The target is a DUF5689 domain-containing protein: MKKYLLYLLLPLLLACSKDDHYSPDLENPGLLPDKGDYQDEDHGTQALAEEIAGQFSSEIGMIYYDAETRSIPQLYLTRGSSTVTVAALPSGAVDISFERFNTVFMPLQLSVRIKTLLEARGDTLFLRGTDGIIRTSSGSGAIGQPLPESDDGELTGIYVRTKKELKLLIDLMLPIPVKASVEGTR

The starting design is a 91-residue minibinder: SLSAEALRRAVAEARELARELLPNPYLSAVFALHVMALAQFADSPDEEVERQVEATVKAIRTGQPKEFAGLSDDQLRDLFSGAMEILKRYA

Predicted starting complex, target first:
Amino acid sequence: MKKYLLYLLLPLLLACSKDDHYSPDLENPGLLPDKGDYQDEDHGTQALAEEIAGQFSSEIGMIYYDAETRSIPQLYLTRGSSTVTVAALPSGAVDISFERFNTVFMPLQLSVRIKTLLEARGDTLFLRGTDGIIRTSSGSGAIGQPLPESDDGELTGIYVRTKKELKLLIDLMLPIPVKASVEGTR
Amino acid sequence: SLSAEALRRAVAEARELARELLPNPYLSAVFALHVMALAQFADSPDEEVERQVEATVKAIRTGQPKEFAGLSDDQLRDLFSGAMEILKRYA
């Protein structure tokens, strides 16, 4: 029973070329917990997981979203390039992740890791993830201050098999009207 | 430090503070994004808070110069300083 949890926040303070500004912090060394092997049911989709697995050159965007009645997909707050990694899991699910995504206009770096189930319908794999791990980081944040996070991120998307094209929409479950979009190829 | 619930309430209150100057929901979302990021400074000394508010105003001018052209730097600074007062209250 996890369906009515409150929104969690996403402080997105990030500056372009701020790698010198953001020193690796031992309290924040990867932003995402290591994913050990899941104890997970066999989904019977190992061949699909192996097929999609890889690193995708992607455009990631922070997109305005009105949860009431409308989505406004052309209203990007910001967009940038990043690598999105899809790793096959023994269960036939995949682990979809990206780390420390930023643009010059984001106030924080964004990291995402979501276990995602696959369903093939012809040339399209449909993607669904729940309980996504959402973390933020800052090169200029106060030491010891909690940064916004969520453990109930949700992912929907598709993978077009012949084109090797990945399209994702990630609900961050943070207290802003913003989702992350991914459009990637490999 | 701010709990997830406290921050959710603080961001909602800051958006209400800014409603008259930022009636456009896109601009309100950009504002909320920056307020959420400023939460990490809720317990910081006033000098650091002022630096971060000024950095935020500059980031908005760099990222959305046309969209925020109707607001002065003083108006933006006042909005983010007001948001910081809200954040401190919830911290």

The site is a largely hydrophobic surface of strands and loops, including target Y64, L77, F105 to L108, L147 and P175 to P177. The binder lays helix 2 across it, with helices 1 and 3 contributing at the edges. All structures and binding effects here are inferred by computation, not observed. Each candidate is built on the reference, meaning the best design so far, and compared with it.

Carrying L2I, E5Q and A37V, the first candidate is predicted to bind far more weakly than the starting design. No reliable pose emerges. Binder L2 and E5 make little or no contact, whereas A37 on helix 2 sits against target P107 and L108. Crowding by the branched valine is plausible, though untested on its own.

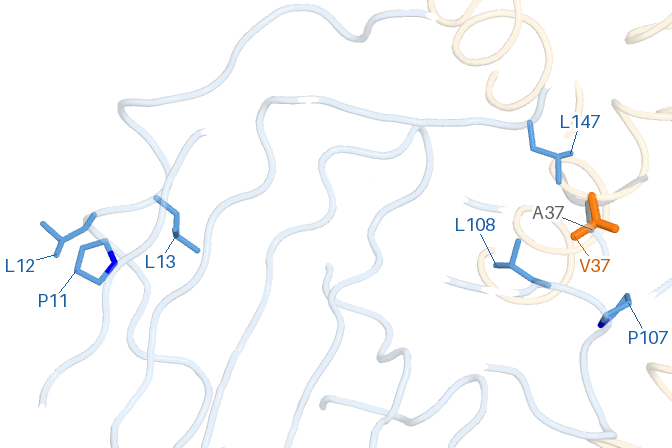
A37V near target P107, L108 and L147, with the old side chain in gray, the new one in orange and target residues in blue. Each close-up shows one of several predicted models, with close polar atoms joined by dashes; the text goes by what most predictions agree on, which may be fewer bonds.

L33F enhances predicted affinity. On helix 2, the leucine reaches only target P107, while the phenylalanine also meets M106 and I176 as the pose shifts. The broader ring probably fills this hydrophobic patch better. This candidate becomes the reference.

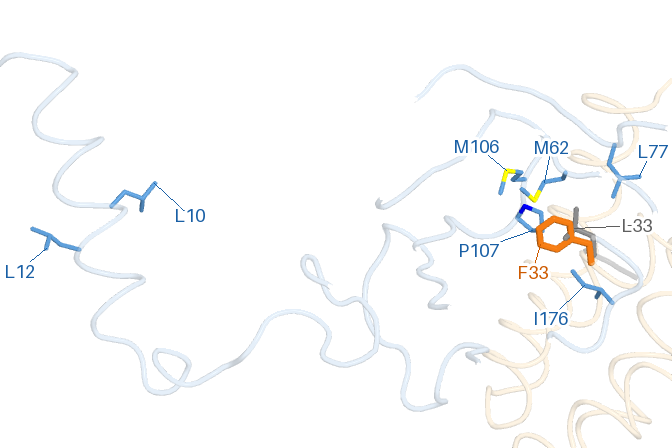
L33F among target M62, L77, M106, P107 and I176.

With A37G, Q40T and G63A, the modelled association is far stronger than in the reference. The binder resettles, with G37 only grazing target P107 and L108. Where binder Q40 rests on target L147, T40 also lies against S137, S138, G144 and Q145, forming a backbone-to-backbone hydrogen bond with Q145. On helix 3, A63 makes firmer contact with target F105. Shorter side chains may let helix 2 sit closer, but the credit cannot be divided. All three edits are carried forward.

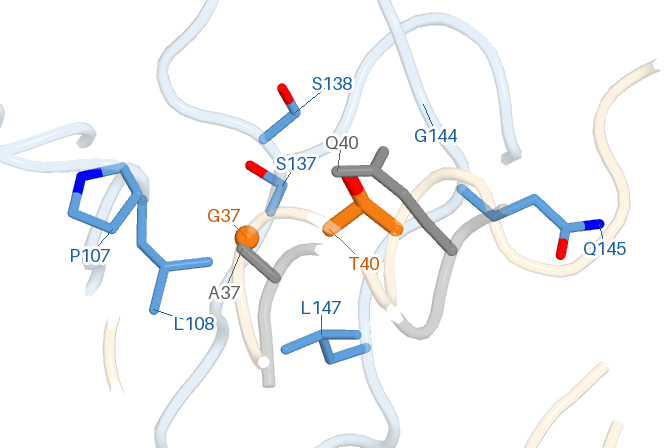
Q40T and A37G beside target P107, L108, S137, S138, Q145 and L147.

The interaction made by the S3D, F33D and A63Y candidate loses a great deal of predicted strength, and its pose is uncertain. In the reference, binder F33 now nestles among target M62, L77, M106, P107, L108 and I176, where a carboxylate would be costly to bury. The tyrosine might also crowd target F105, while binder S3 hardly touches the target.

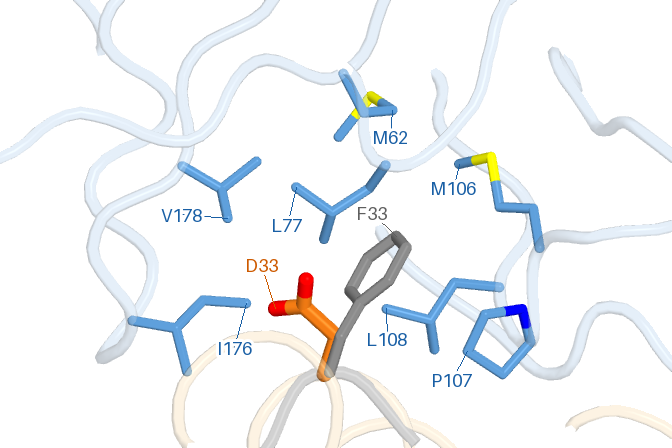
F33D, laid onto the earlier design's pose, among target M62, L77, P107, L108 and I176.

For G37W, the computed consequence is a loss of affinity. The indole finds target P107 and S138, and binder F33 picks up T78. However, binder V30, F33 and H34 lose target L77, M106 and P107, respectively. The added bulk appears to unseat its neighbours along helix 2.

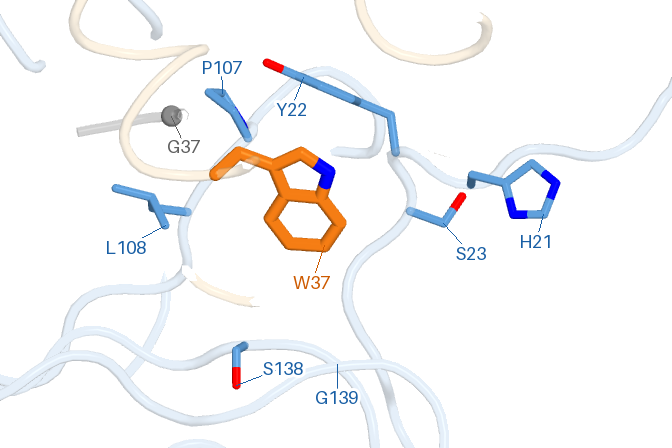
G37W beside target P107, L108 and S138.

Carrying A29R, the binder is expected to hold the target far more weakly than the reference does. The alanine on helix 2 fits against target Y64 and P177, and with arginine there is no dependable pose. A long, charged side chain probably has too little room between those rings.

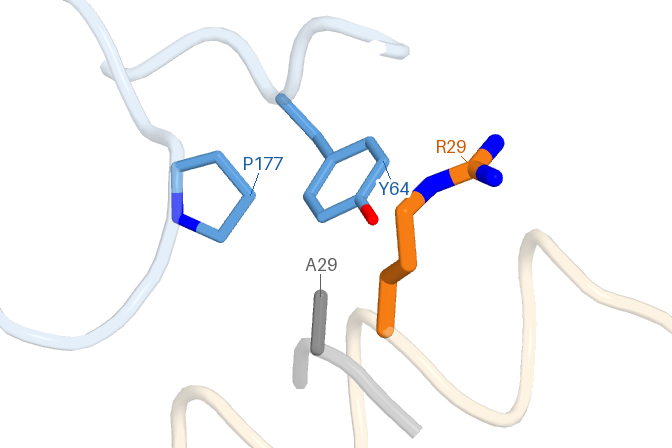
A29R beside target Y64 and P177.

Together, F33L, G37A and T40Q sharply reduce predicted affinity. They restore the starting residues on helix 2 while keeping A63, so that alanine is evidently not enough by itself. Binder L33 retains only target P107 and I176, and A37 presses on P107 and L108 again. Binder Q40 keeps the backbone bond to target Q145 and adds a hydrogen bond to the S138 backbone, but loses S137. The extra polar contact apparently cannot make up for the altered packing.

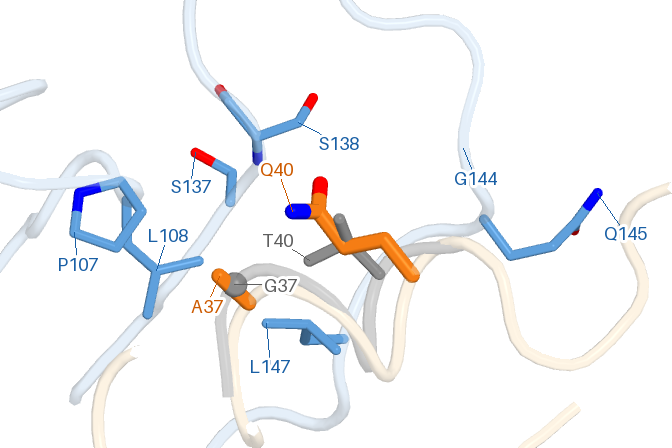
T40Q and G37A beside target P107, L108, S137, S138, Q145 and L147.

In the P25M candidate, modelled binding is about as strong as in the reference. Proline and methionine alike merely brush target Y64 from helix 2, suggesting a peripheral position. Binder A32 gains contact with target I176 to no evident benefit, and the reference stands.

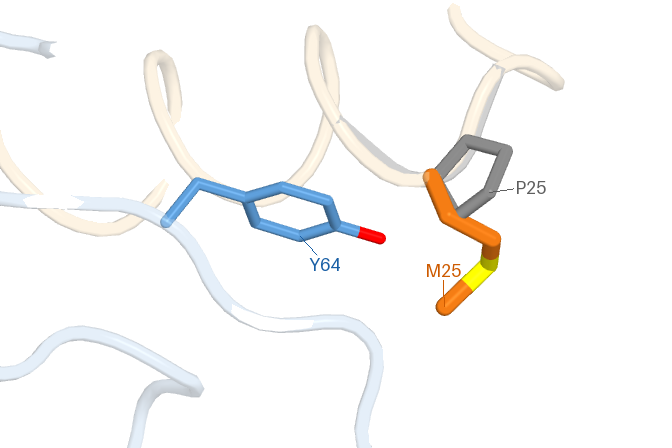
P25M near target Y64, with the old binder laid onto the new pose.

The interaction made by the T62A candidate gains predicted strength over the reference. On helix 3, the threonine only skims target F105, whereas the alanine packs against it. Removing the branch and hydroxyl may allow a closer approach to the ring. Binder Y26 also gains contact with target Y76, and this becomes the new reference.

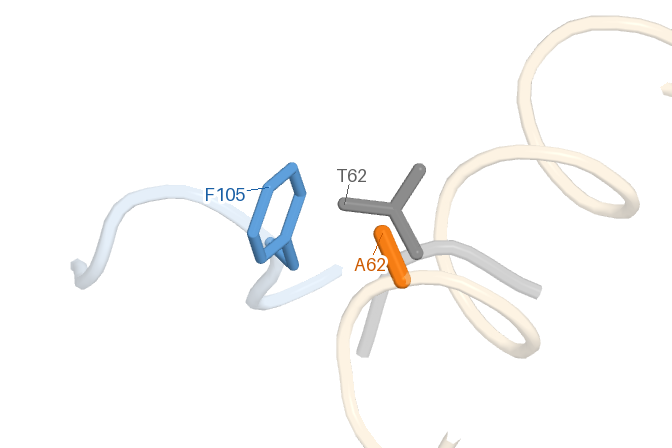
T62A beside target F105.

F33S brings a large loss in computed affinity. The serine gives up target M62, L77 and M106 and scarcely reaches P107, L108 and I176. This edit isolates the binder's phenylalanine, and suggests that a small polar residue leaves its hydrophobic pocket unfilled.

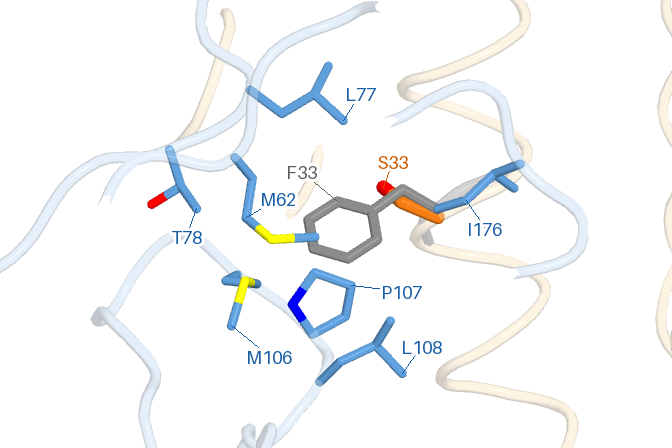
F33S among target M62, L77, M106, P107, L108 and I176.

With R15D, A32V and F33Q, the binder forms a far weaker predicted interaction than the reference. Binder R15 on helix 1 lies on target P177 in the current reference, and aspartate loses that contact. Binder V32 packs more firmly on target I176, but Q33 keeps only L77 and P107. An amide is probably a poor substitute for the ring, although the edits are not separated.

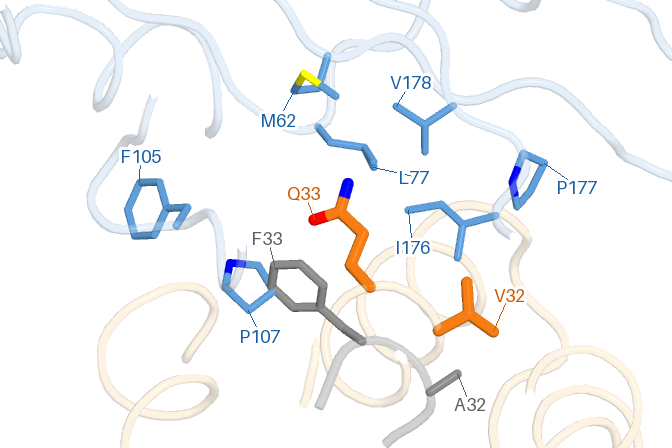
F33Q and A32V near target M62, L77, P107, I176 and P177.

The combination of L7V, V30L and Q52W greatly lowers expected affinity. On helix 1, the shorter V7 keeps target P175 but lets go of L147. Binder L30 still meets target L77, and W52 on helix 3 makes only glancing contacts, as the glutamine does. Binder Y26 also loses its packing on target Y64 and Y76, so the cost may be spread across the interface.

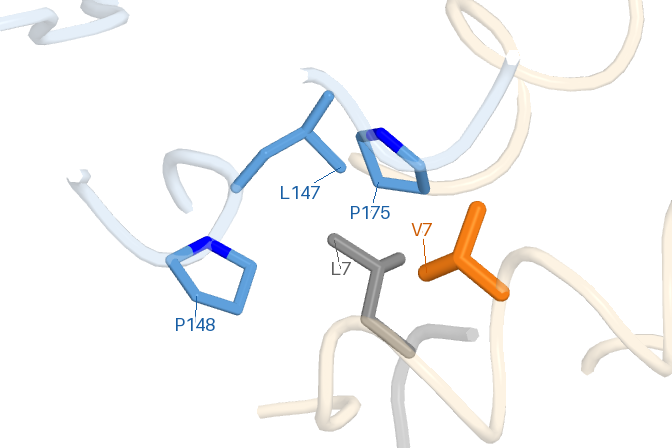
L7V beside target L147, P148 and P175.

In the Y26R candidate, the predicted hold on the target is far weaker. Early in helix 2, the tyrosine lies against target Y64, L75, Y76 and L77 and hydrogen-bonds to the Y76 backbone. Arginine retains only L75, and binder V30 loses target L77 too. A flexible, charged chain seems unable to supply both the flat packing surface and the well-placed hydroxyl.

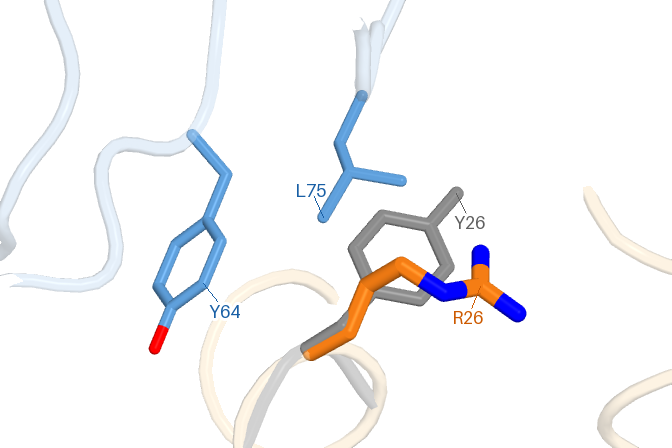
Y26R near target Y64 and L75, with the old binder laid onto the new pose.

With L7V, R15E and Q52N, the modelled interaction loses much of its strength. This time binder V7 keeps both target L147 and P175. Binder E15 leaves target P177 and only brushes Y64, while N52 has no lasting contact. The pose shifts, and binder Y26 loses its grip on target Y64 and Y76. Both acidic replacements for R15 give up P177, but neither is tested alone.

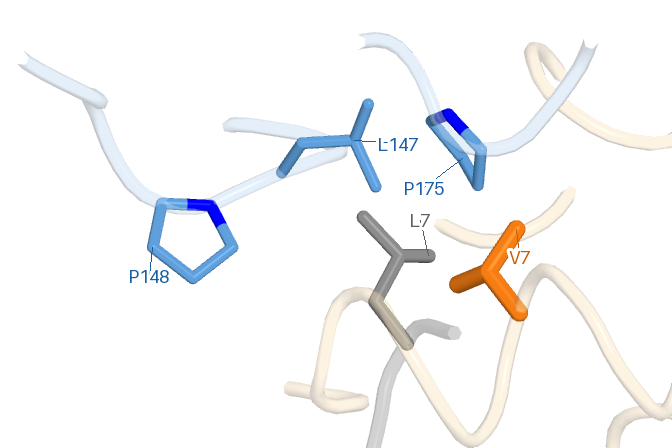
L7V with target L147, P148 and P175.

For G37L, the result is a large drop in predicted affinity. The leucine meets target M106 instead of P107 and L108, and the binder shifts. New contacts form, including binder T40 with target L108, but binder L7 loses target L147 and binder Y26 loses its packing and hydrogen bond with target Y76. Bulk again seems to displace helix 2, though size alone does not explain why leucine fares worse than tryptophan.

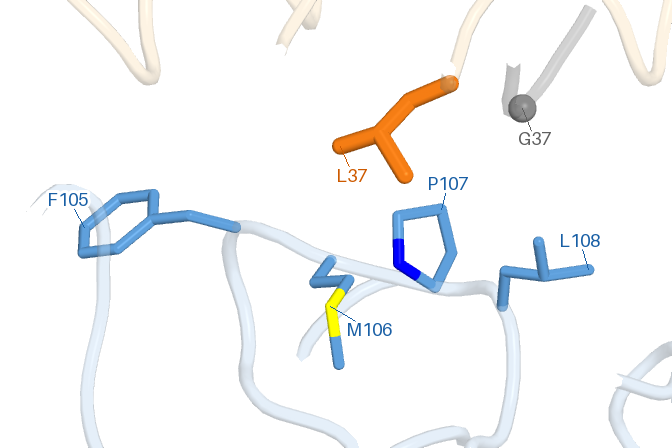
G37L beside target F105, M106, P107 and L108.

The best design overall carries L33F, A37G, Q40T, T62A and G63A. It has a confidently modelled interface and is predicted to bind far better than the starting design: SLSAEALRRAVAEARELARELLPNPYLSAVFAFHVMGLATFADSPDEEVERQVEATVKAIRAAQPKEFAGLSDDQLRDLFSGAMEILKRYA

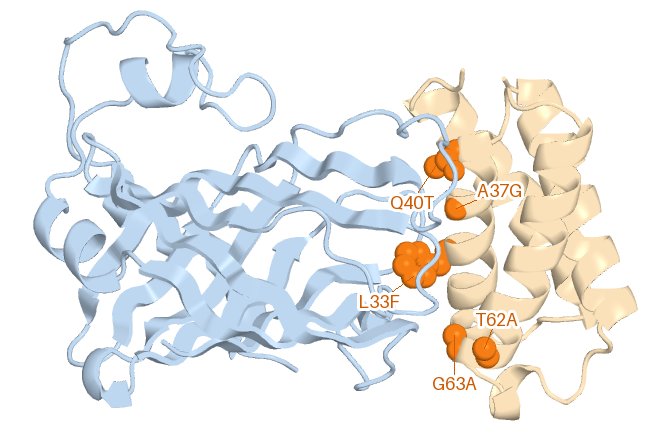
The whole final complex, with the target in pale blue, the binder in pale orange and the side chains that differ from the start as orange spheres.

For this target, the predictions favor two aromatic anchors on binder helix 2. F33 fills the hydrophobic patch around target M62, L77, P107 and I176, while Y26 packs by target Y64 and L75 to L77 and bonds to the Y76 backbone. Small residues suit the close approaches: alanine at binder 29, glycine at 37, and alanine at 62 against target F105. The compact T40 fits the target loops around S138 and Q145, although its support comes only from combined edits.

Binder M36, which is never varied, adds hydrophobic packing between target L147 and I176. Helix 1 borders the same region with L7 and R15, which seem worth keeping on less direct evidence, while binder position 25 tolerates methionine. The predictions argue against polar or charged replacements for the aromatic anchors, arginine at 29, and bulky side chains at 37, whose new contacts come at the expense of existing ones.